The target was an Hpt domain-containing protein from Neolewinella agarilytica, and the binder was an antibody Fv. The site was mostly helical, with short loop segments, and mixed hydrophobic side chains with charged and polar ones. All structures and outcomes described here were computed and have not been verified by experiment.

Target sequence: MASGDLSFKQELIDVYLRDLTQMKRQLSKAFSERDFVSLKRVFHTLKSNAKVLGSDSLSALCLVLEKASEGKDLKRVASLLPEFSSQVKMHERDLKKSIKGLS

Starting design: VH: QVQLQQSGPEDVKPGASVKISCKASGYSFTSTLTLDNWVKQSPGKGLEWLAHILNEAFINYNPSLKSRATLTVDKSSSTVYLELRSLTSEDSSVYYCARELFDDDDIVNYYWGQGTTVTVSS VL: DIVMTQTPSSLPVSLGDQASISCRSSQSLVNSEGKNLLEWYLQKPGQSPKLLIYKAFIRASGVPDRFSGSGSGTDFTLKISRVEAEDLGIYYCFQRFGSSYTFGAGTKLELK

Modelled complex:
């Protein structure tokens, strides 16, 4: 139970970290293309996932970015991307620590 | 005024690695968002897009690189790097960095480095 | 990959001529916002490429109005109303829509 439970939780976090990597690639592509529909979709998905996975600050930032994308405000998206990048790095680190804490 | 300076020519053997730099001046790298592209031009051939990096973290690579490339950023020196590994003679080319700087919502400002010649000779 | 086909490969002109360069993509370049993600570049001898046109028809900063882009979907045209000596070089179309981005093979604009 405990060993199998840890392996299962590690697998779920690993799947999410791969999903997050893919979302980061989708974000840079959509930004390069000025594709606001795709930008909105990435931030919407990450907003929900970050909330479920315990990063209220990243989730709140994704809401702002989602709304900026809906409003087609490239300058506002661009101005927030440095903070977003920092918070994504923190989120990834915190997820990896949560695996270690489960052990 | 924004200027991009690339590292000098590289003459290497097959199987080696190179790391090409692209250093920006004329603005603060930490306060300005950039989308940095790398483009390859072989002698007598056209241009090939290789990769881009947005804000040091959001990267896409051309599959033609076959996972042989890594883009990195050093914010303290305002420099972006392209590392190419496992070089062959087909990698002999001029490599350009190109940077999009976001000053206004709908205006695209592209700046290009001078190019870095890589020669892979056996 | 989206294939970009440029014609002609070489375009001899006299100064003052009108020039027209065609670019065809293997897929539509229209994004979810209705924009054509097609760019035109000029590379003069011994120089780096320079952006001329983006979103198929918008001139980049500092580009003279004798340059115009047109087309939509898969068929695009760059026109130069009166060729000047500074316009000579190789013109490339570039798509920024597909999973990886691709250039056309180039069109060399040269004196007769």
């Amino acid at each position: 139970m405990a060993s199998g439970d840890l392996s299962f939780k590690q697998e779920l976090i690993d799947v999410y970290l791969r999903d997050l990597t893919q979302m980061k690639r989708q974000l840079s592509k959509a930004f390069s293309e000025r594709d606001f529909v795709s930008l909105k979709r990435v931030f919407h998905t990450l907003k929900s996932n970050a909330k479920v996975l315990g990063s209220d600050s990243l989730s709140a930032l994704c809401l702002v970015l989602e709304k900026a994308s809906e409003g087609k405000d490239l300058k506002r998206v661009a101005s927030l991307l440095p903070e977003f990048s920092s918070q994504v790095k923190m989120h990834e680190r915190d997820l990896k620590k949560s695996i270690k804490g489960l052990s | 005024q924004v200027q991009l300076q690339q590292s000098g020519p590289e003459d290497v053997k097959p199987g080696a690695s190179v790391k090409i730099s692209c250093k920006a001046s004329g603005y603060s790298f930490t306060s300005t968002l950039t989308l940095d592209n790398w483009v390859k031009q072989s002698p007598g051939k056209g241009l090939e897009w290789l990769a881009h990096i947005l804000n040091e973290a959001f990267i896409n690579y051309n599959p033609s690189l076959k996972s042989r490339a890594t883009l990195t950023v050093d914010k303290s020196s305002s420099t972006v790097y392209l590392e190419l590994r496992s070089l062959t003679s087909e990698d002999s080319s001029v490599y350009y960095c190109a940077r999009e700087l976001f000053d206004d919502d709908d205006i695209v400002n592209y700046y290009w480095g001078q190019g870095t010649t890589v020669t892979v000779s056996s | 990959d989206i294939v970009m086909t440029q014609t002609p490969s070489s375009l001899p002109v006299s100064l003052g001529d009108q020039a027209s360069i065609s670019c065809r993509s293997s897929q539509s370049l229209v994004n979810s916002e209705g924009k054509n993600l097609l760019e035109w570049y000029l590379q003069k001898p011994g120089q780096s490429p320079k952006l001329l046109i983006y979103k198929a028809f918008i001139r980049a900063s500092g580009v003279p109005d004798r340059f115009s882009g047109s087309g939509s979907g898969t068929d695009f045209t760059l026109k130069i109303s009166r060729v000047e000596a500074e316009d000579l070089g190789i013109y490339y179309c570039f798509q920024r829509f597909g999973s990886s981005y691709t250039f056309g093979a180039g069109t060399k604009l040269e004196l007769k």

Numbering is sequential along each chain. Binder residues are marked heavy or light, and all others belong to the target. Initially, the heavy chain covered the surface around Ser28, Phe31 and Leu81 and reached Arg34, while the light chain met Lys29, Ser32, Glu33 and Lys72.

## Variant 1: heavy 59 and 109

Heavy p.Ile59Asn was paired with heavy p.Asn109Arg. The isoleucine had only grazed Arg25 and Ser28, and the asparagine had no persistent target contact. This variant scored below the starting design. It could not be placed reliably on the target, so the contacts offered no explanation.

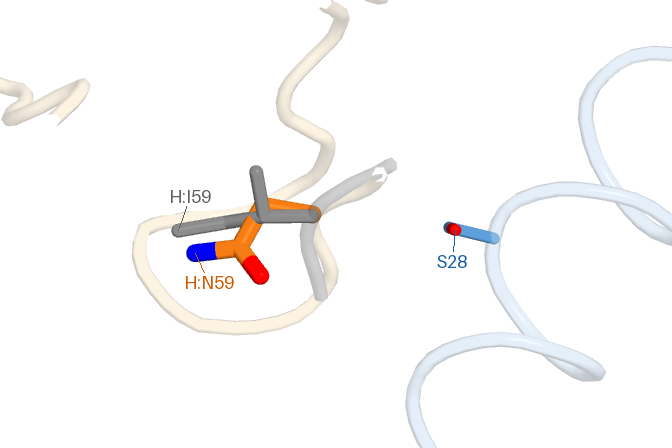
Heavy p.Ile59Asn near Ser28, with the old side chain gray, the new one orange and target residues blue. In every panel, a dashed line is a polar contact in that particular model; the description keeps to bonds found in a majority of the models.

## Variant 2: heavy 35 and light 96

Heavy p.Leu35Val shortened a side chain resting against Ser32, while light p.Arg96Lys replaced one that hydrogen-bonded to that serine, including its backbone. Predicted affinity fell sharply, and no dependable binding mode emerged. Both substitutions may have loosened the hold on Ser32, but their effects could not be separated.

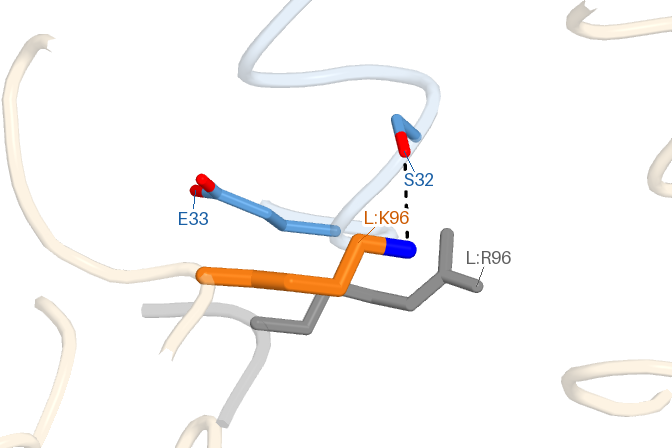
Light p.Arg96Lys beside target Ser32 and Glu33.

## Variant 3: heavy 55 and 58

In CDR-H2, heavy p.Asn55Phe changed a residue touching Pro82, and heavy p.Phe58Leu removed a ring lying against Lys24, Leu27, Ser28, Phe84 and Ser85. The pair was predicted to bind worse. Heavy Phe55 still met Pro82. Heavy Leu58 kept Lys24 and Ser28, adding Leu81 and a backbone hydrogen bond to Ser28, but lost Leu27, Phe84 and Ser85. Heavy Leu54 also left Ser28, and heavy Asn60 lost its hydrogen bonds to Arg25 and Ser28, suggesting that the loop sat less well.

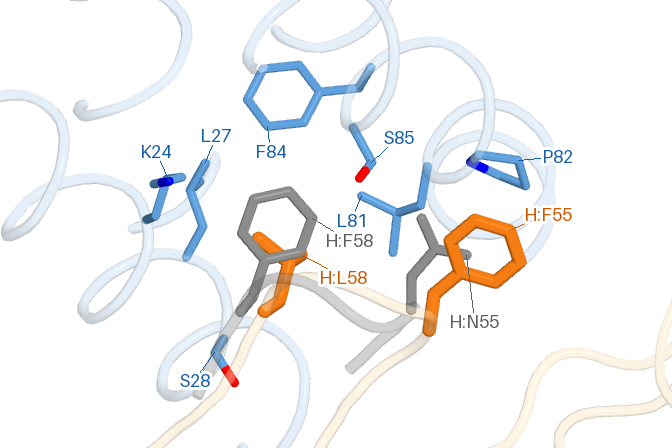
Heavy p.Asn55Phe and p.Phe58Leu with target Lys24, Leu27, Ser28, Leu81, Pro82, Phe84 and Ser85.

## Variant 4: heavy 102

Heavy p.Phe102Trp enlarged a CDR-H3 ring that nestled against Phe31, Arg34 and Leu74. The predicted effect was strongly negative. The binder's position became uncertain, perhaps because the indole was too bulky for the space the phenyl ring had filled.

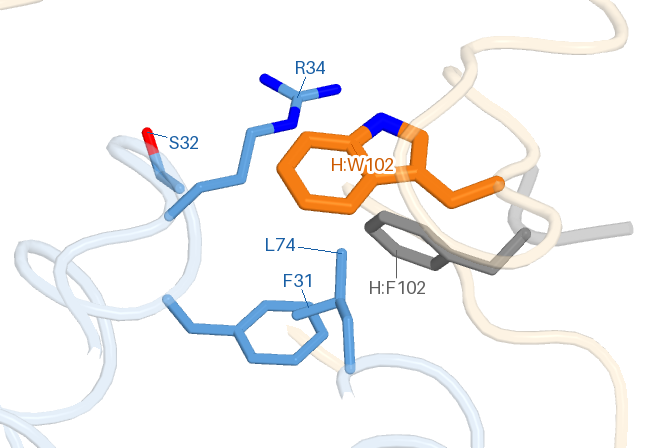
Heavy p.Phe102Trp among target Phe31, Ser32, Arg34 and Leu74.

## Variant 5: heavy 33

The leucine replaced by heavy p.Leu33Tyr made hydrophobic contact with Phe31 and Ala78. In silico, the tyrosine underperformed by a wide margin and yielded no trustworthy complex. A long, rigid aromatic side chain probably suited this patch less than an aliphatic one.

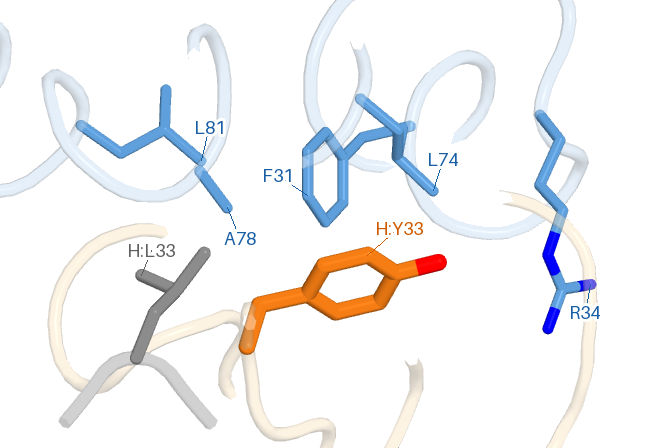
Heavy p.Leu33Tyr with target Phe31, Arg34, Leu74, Ala78 and Leu81.

## Variant 6: heavy 59 and light 98

Heavy p.Ile59Asn, at the edge of Arg25 and Ser28, was next combined with light p.Gly98Ser, where the glycine backbone hydrogen-bonded to Lys29. The variant scored far below the starting design and had no well-defined placement. Glycine may have allowed a backbone shape that serine disfavors, although the heavy substitution could also have been responsible.

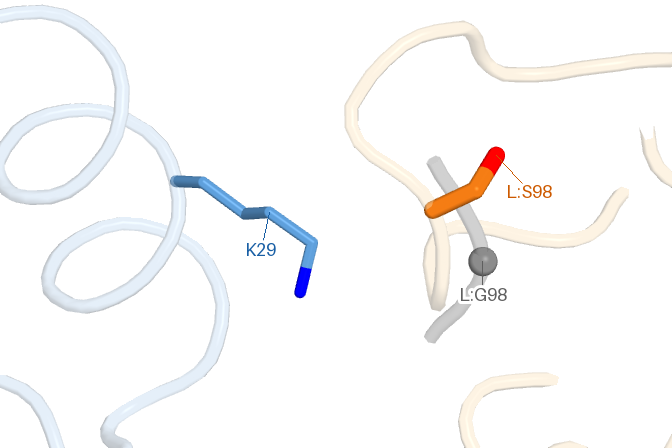
Light p.Gly98Ser next to target Lys29.

## Variant 7: heavy 54 and 108

Heavy p.Leu54Val trimmed a side chain touching Ser28, Phe31 and Leu81, and heavy p.Val108Thr altered one that just brushed Arg34. Predicted binding was much worse. With no reliable complex and neither substitution tested alone, the cause remained open.

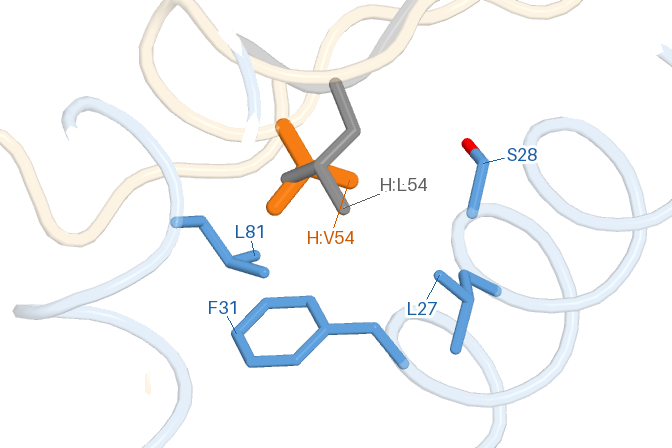
Heavy p.Leu54Val with target Leu27, Ser28, Phe31 and Leu81.

## Variant 8: heavy 31 and light 97

Heavy p.Ser31Asp changed a residue with no lasting target contact, and light p.Phe97Arg changed one whose backbone hydrogen-bonded to Lys29. Predicted affinity rose, and both substitutions were carried forward in the best design so far. Heavy Asp31 stayed clear of the target, while light Arg97 kept the backbone bond but brought its positive charge near Lys29. These contacts did not explain the gain, and neither substitution could be credited alone.

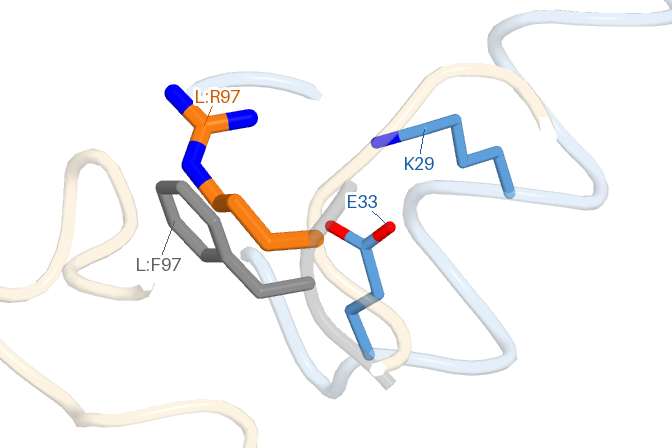
Light p.Phe97Arg beside target Lys29 and Glu33.

## Variant 9: light 96

Light p.Arg96Lys was now made by itself, replacing the arginine that hydrogen-bonded to Ser32. Predicted affinity was essentially unchanged, and the substitution was not kept. The lysine only skimmed Ser32 and Glu33, and heavy Leu33 lost a contact with Leu81. The arginine's bonds therefore seemed dispensable here, which cast suspicion on heavy p.Leu35Val in variant 2, albeit in a different background.

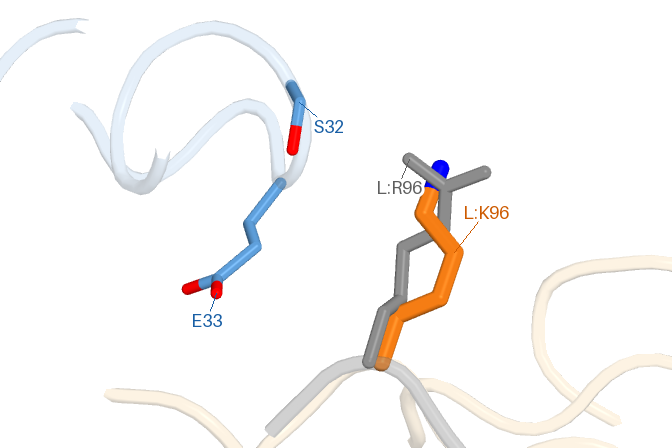
Light p.Arg96Lys with target Ser32 and Glu33.

## Variant 10: light 37

Light p.Leu37Ile exchanged a CDR-L1 residue lying against Glu33 for its isomer. It scored about level with the best design so far and was set aside. The isoleucine still touched Glu33. Elsewhere, heavy Asn55 gained a hydrogen bond to Ser85, light Ser32 gained one to Ser38, and light Glu33 pressed against Val37. Heavy Phe58 left Ser28, however, and light Arg96 lost its bond to the Ser32 backbone, so the changes may have balanced.

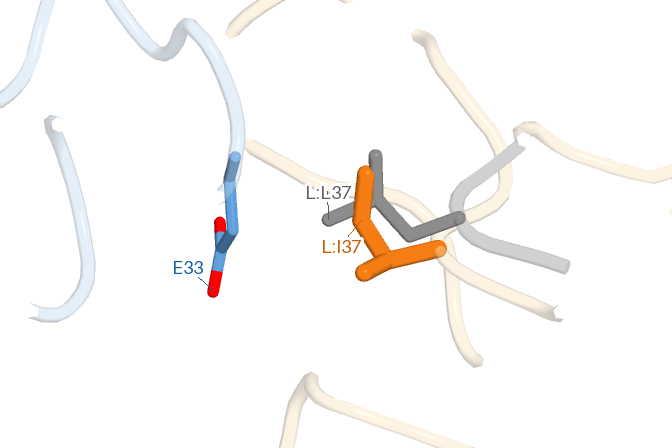
Light p.Leu37Ile against target Glu33.

## Variant 11: heavy 100 and light 96

Heavy p.Glu100Ser removed the carboxylate that formed a salt bridge with Arg34, while light p.Arg96Lys again replaced a hydrogen-bonding partner of Ser32. The combination greatly underperformed the best design so far in silico, and its binding mode was unresolved. Because the lysine alone had been neutral in this background, the lost salt bridge was the likeliest cause, though a joint effect remained possible.

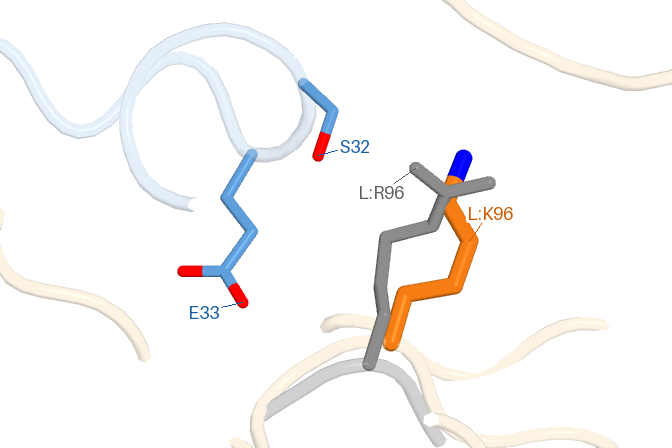
Light p.Arg96Lys near target Ser32 and Glu33.

## Variant 12: heavy 102

Heavy p.Phe102Trp was repeated on the best design so far, where the phenylalanine rested on Phe31 and Arg34. Predicted affinity fell steeply, again without a credible complex. The same result in both backgrounds supported the inference that room here was limited.

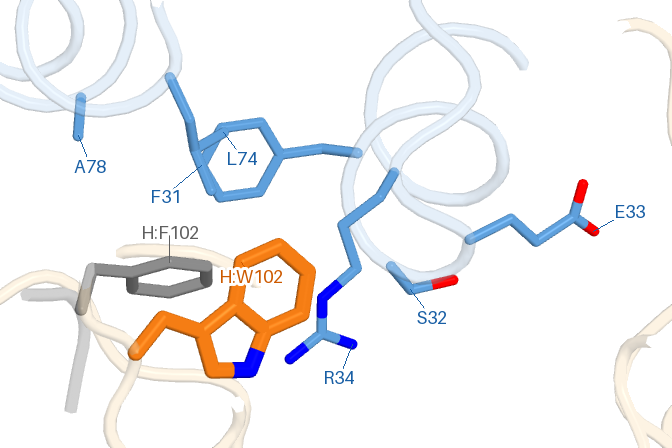
Heavy p.Phe102Trp with target Phe31, Ser32, Glu33, Arg34, Leu74 and Ala78.

## Variant 13: heavy 33

Heavy p.Leu33Trp replaced a leucine that by now touched Phe31, Ala78 and Leu81. The predicted effect was negative. The tryptophan met Pro82 instead, and heavy Asn55 lost a hydrogen bond to the Leu81 backbone. Like tyrosine, it was probably too large to sit where leucine had.

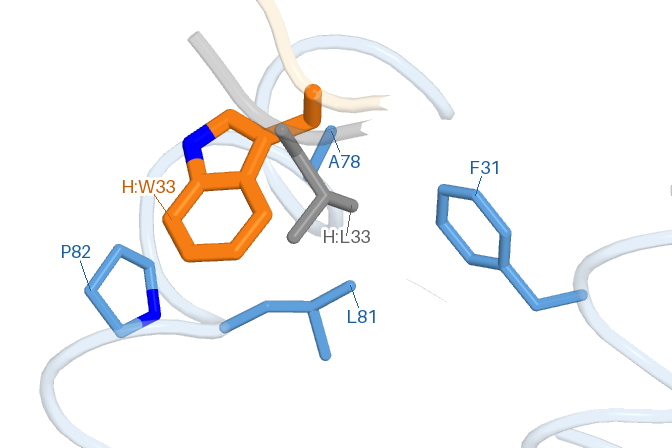
Heavy p.Leu33Trp with target Phe31, Ala78, Leu81 and Pro82.

## Variant 14: light 98 and 101

Light p.Gly98Leu and light p.Tyr101Phe altered CDR-L3, where the glycine was now only marginally near Lys29 and the tyrosine near Lys29, Ser32 and Glu33. This variant scored below the best design so far. The leucine grazed Lys29 and Glu33, and the phenylalanine only Ser32. Adding a hydrophobic side chain and removing a hydroxyl may have suited this polar patch poorly, but such faint contacts left the reason uncertain.

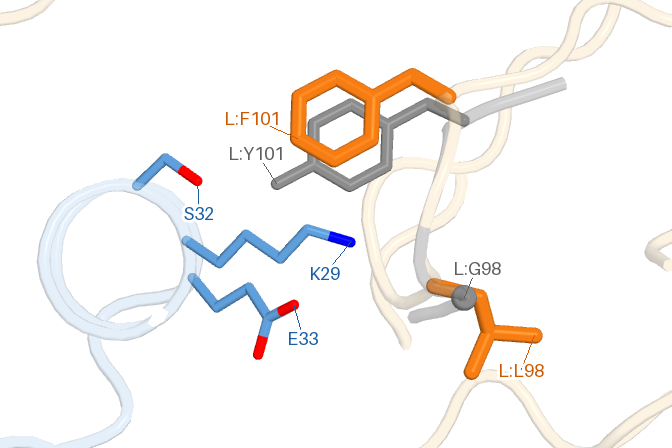
Light p.Gly98Leu and p.Tyr101Phe with target Lys29, Ser32 and Glu33.

## Variant 15: heavy 54

Heavy p.Leu54Thr put a small polar residue in place of the leucine touching Ser28, Phe31 and Leu81. It was predicted to bind better and was retained. The threonine kept only Ser28, but heavy Glu56 now lay against Leu81 and Pro82 and hydrogen-bonded to Ser85. Heavy Asn55 lost its bond to Leu81, and heavy Phe58 left Ser85. The gain may have come from a rearrangement of CDR-H2. Size alone was a doubtful explanation, since similarly sized valine had fared badly in variant 7, although alongside another substitution.

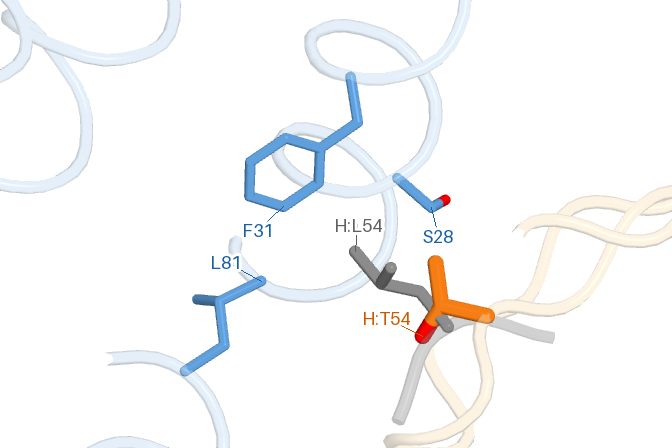
Heavy p.Leu54Thr with target Ser28, Phe31 and Leu81.

## The final design and the preferences of the site

Variant 15 was the best overall, carrying heavy p.Ser31Asp, heavy p.Leu54Thr and light p.Phe97Arg. It was predicted to bind far better than the starting design, with a confidently modelled interface. There, light Arg97 formed a salt bridge with Glu33, and light Tyr101 hydrogen-bonded to Ser32 and Glu33.

Final design: VH: QVQLQQSGPEDVKPGASVKISCKASGYSFTDTLTLDNWVKQSPGKGLEWLAHITNEAFINYNPSLKSRATLTVDKSSSTVYLELRSLTSEDSSVYYCARELFDDDDIVNYYWGQGTTVTVSS VL: DIVMTQTPSSLPVSLGDQASISCRSSQSLVNSEGKNLLEWYLQKPGQSPKLLIYKAFIRASGVPDRFSGSGSGTDFTLKISRVEAEDLGIYYCFQRRGSSYTFGAGTKLELK

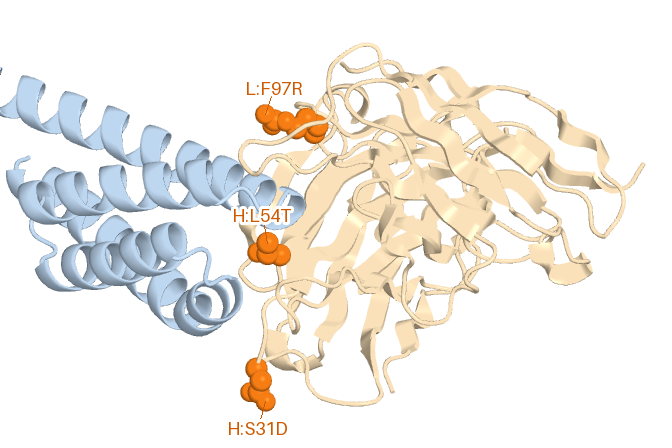
The final complex, with the target pale blue, the binder pale orange and side chains differing from the start as orange spheres.

The predictions favored moderately sized hydrophobic residues around Phe31: leucine at heavy 33 and phenylalanine at heavy 102. They also favored an acid at heavy 100, facing Arg34, and threonine over leucine at heavy 54, beside Ser28. Paired substitutions gave weaker support for keeping heavy Leu35, Phe58 and Ile59 and light Gly98 and Tyr101, and for adopting heavy Asp31 with light Arg97. Heavy His52 and Asn60 supplied hydrogen bonds to Ser28 but were never varied, while light 37 and 96 tolerated conservative exchanges. The changes most clearly disfavored were large aromatics at heavy 33, tryptophan at heavy 102 and, probably, loss of the charge pairing with Arg34.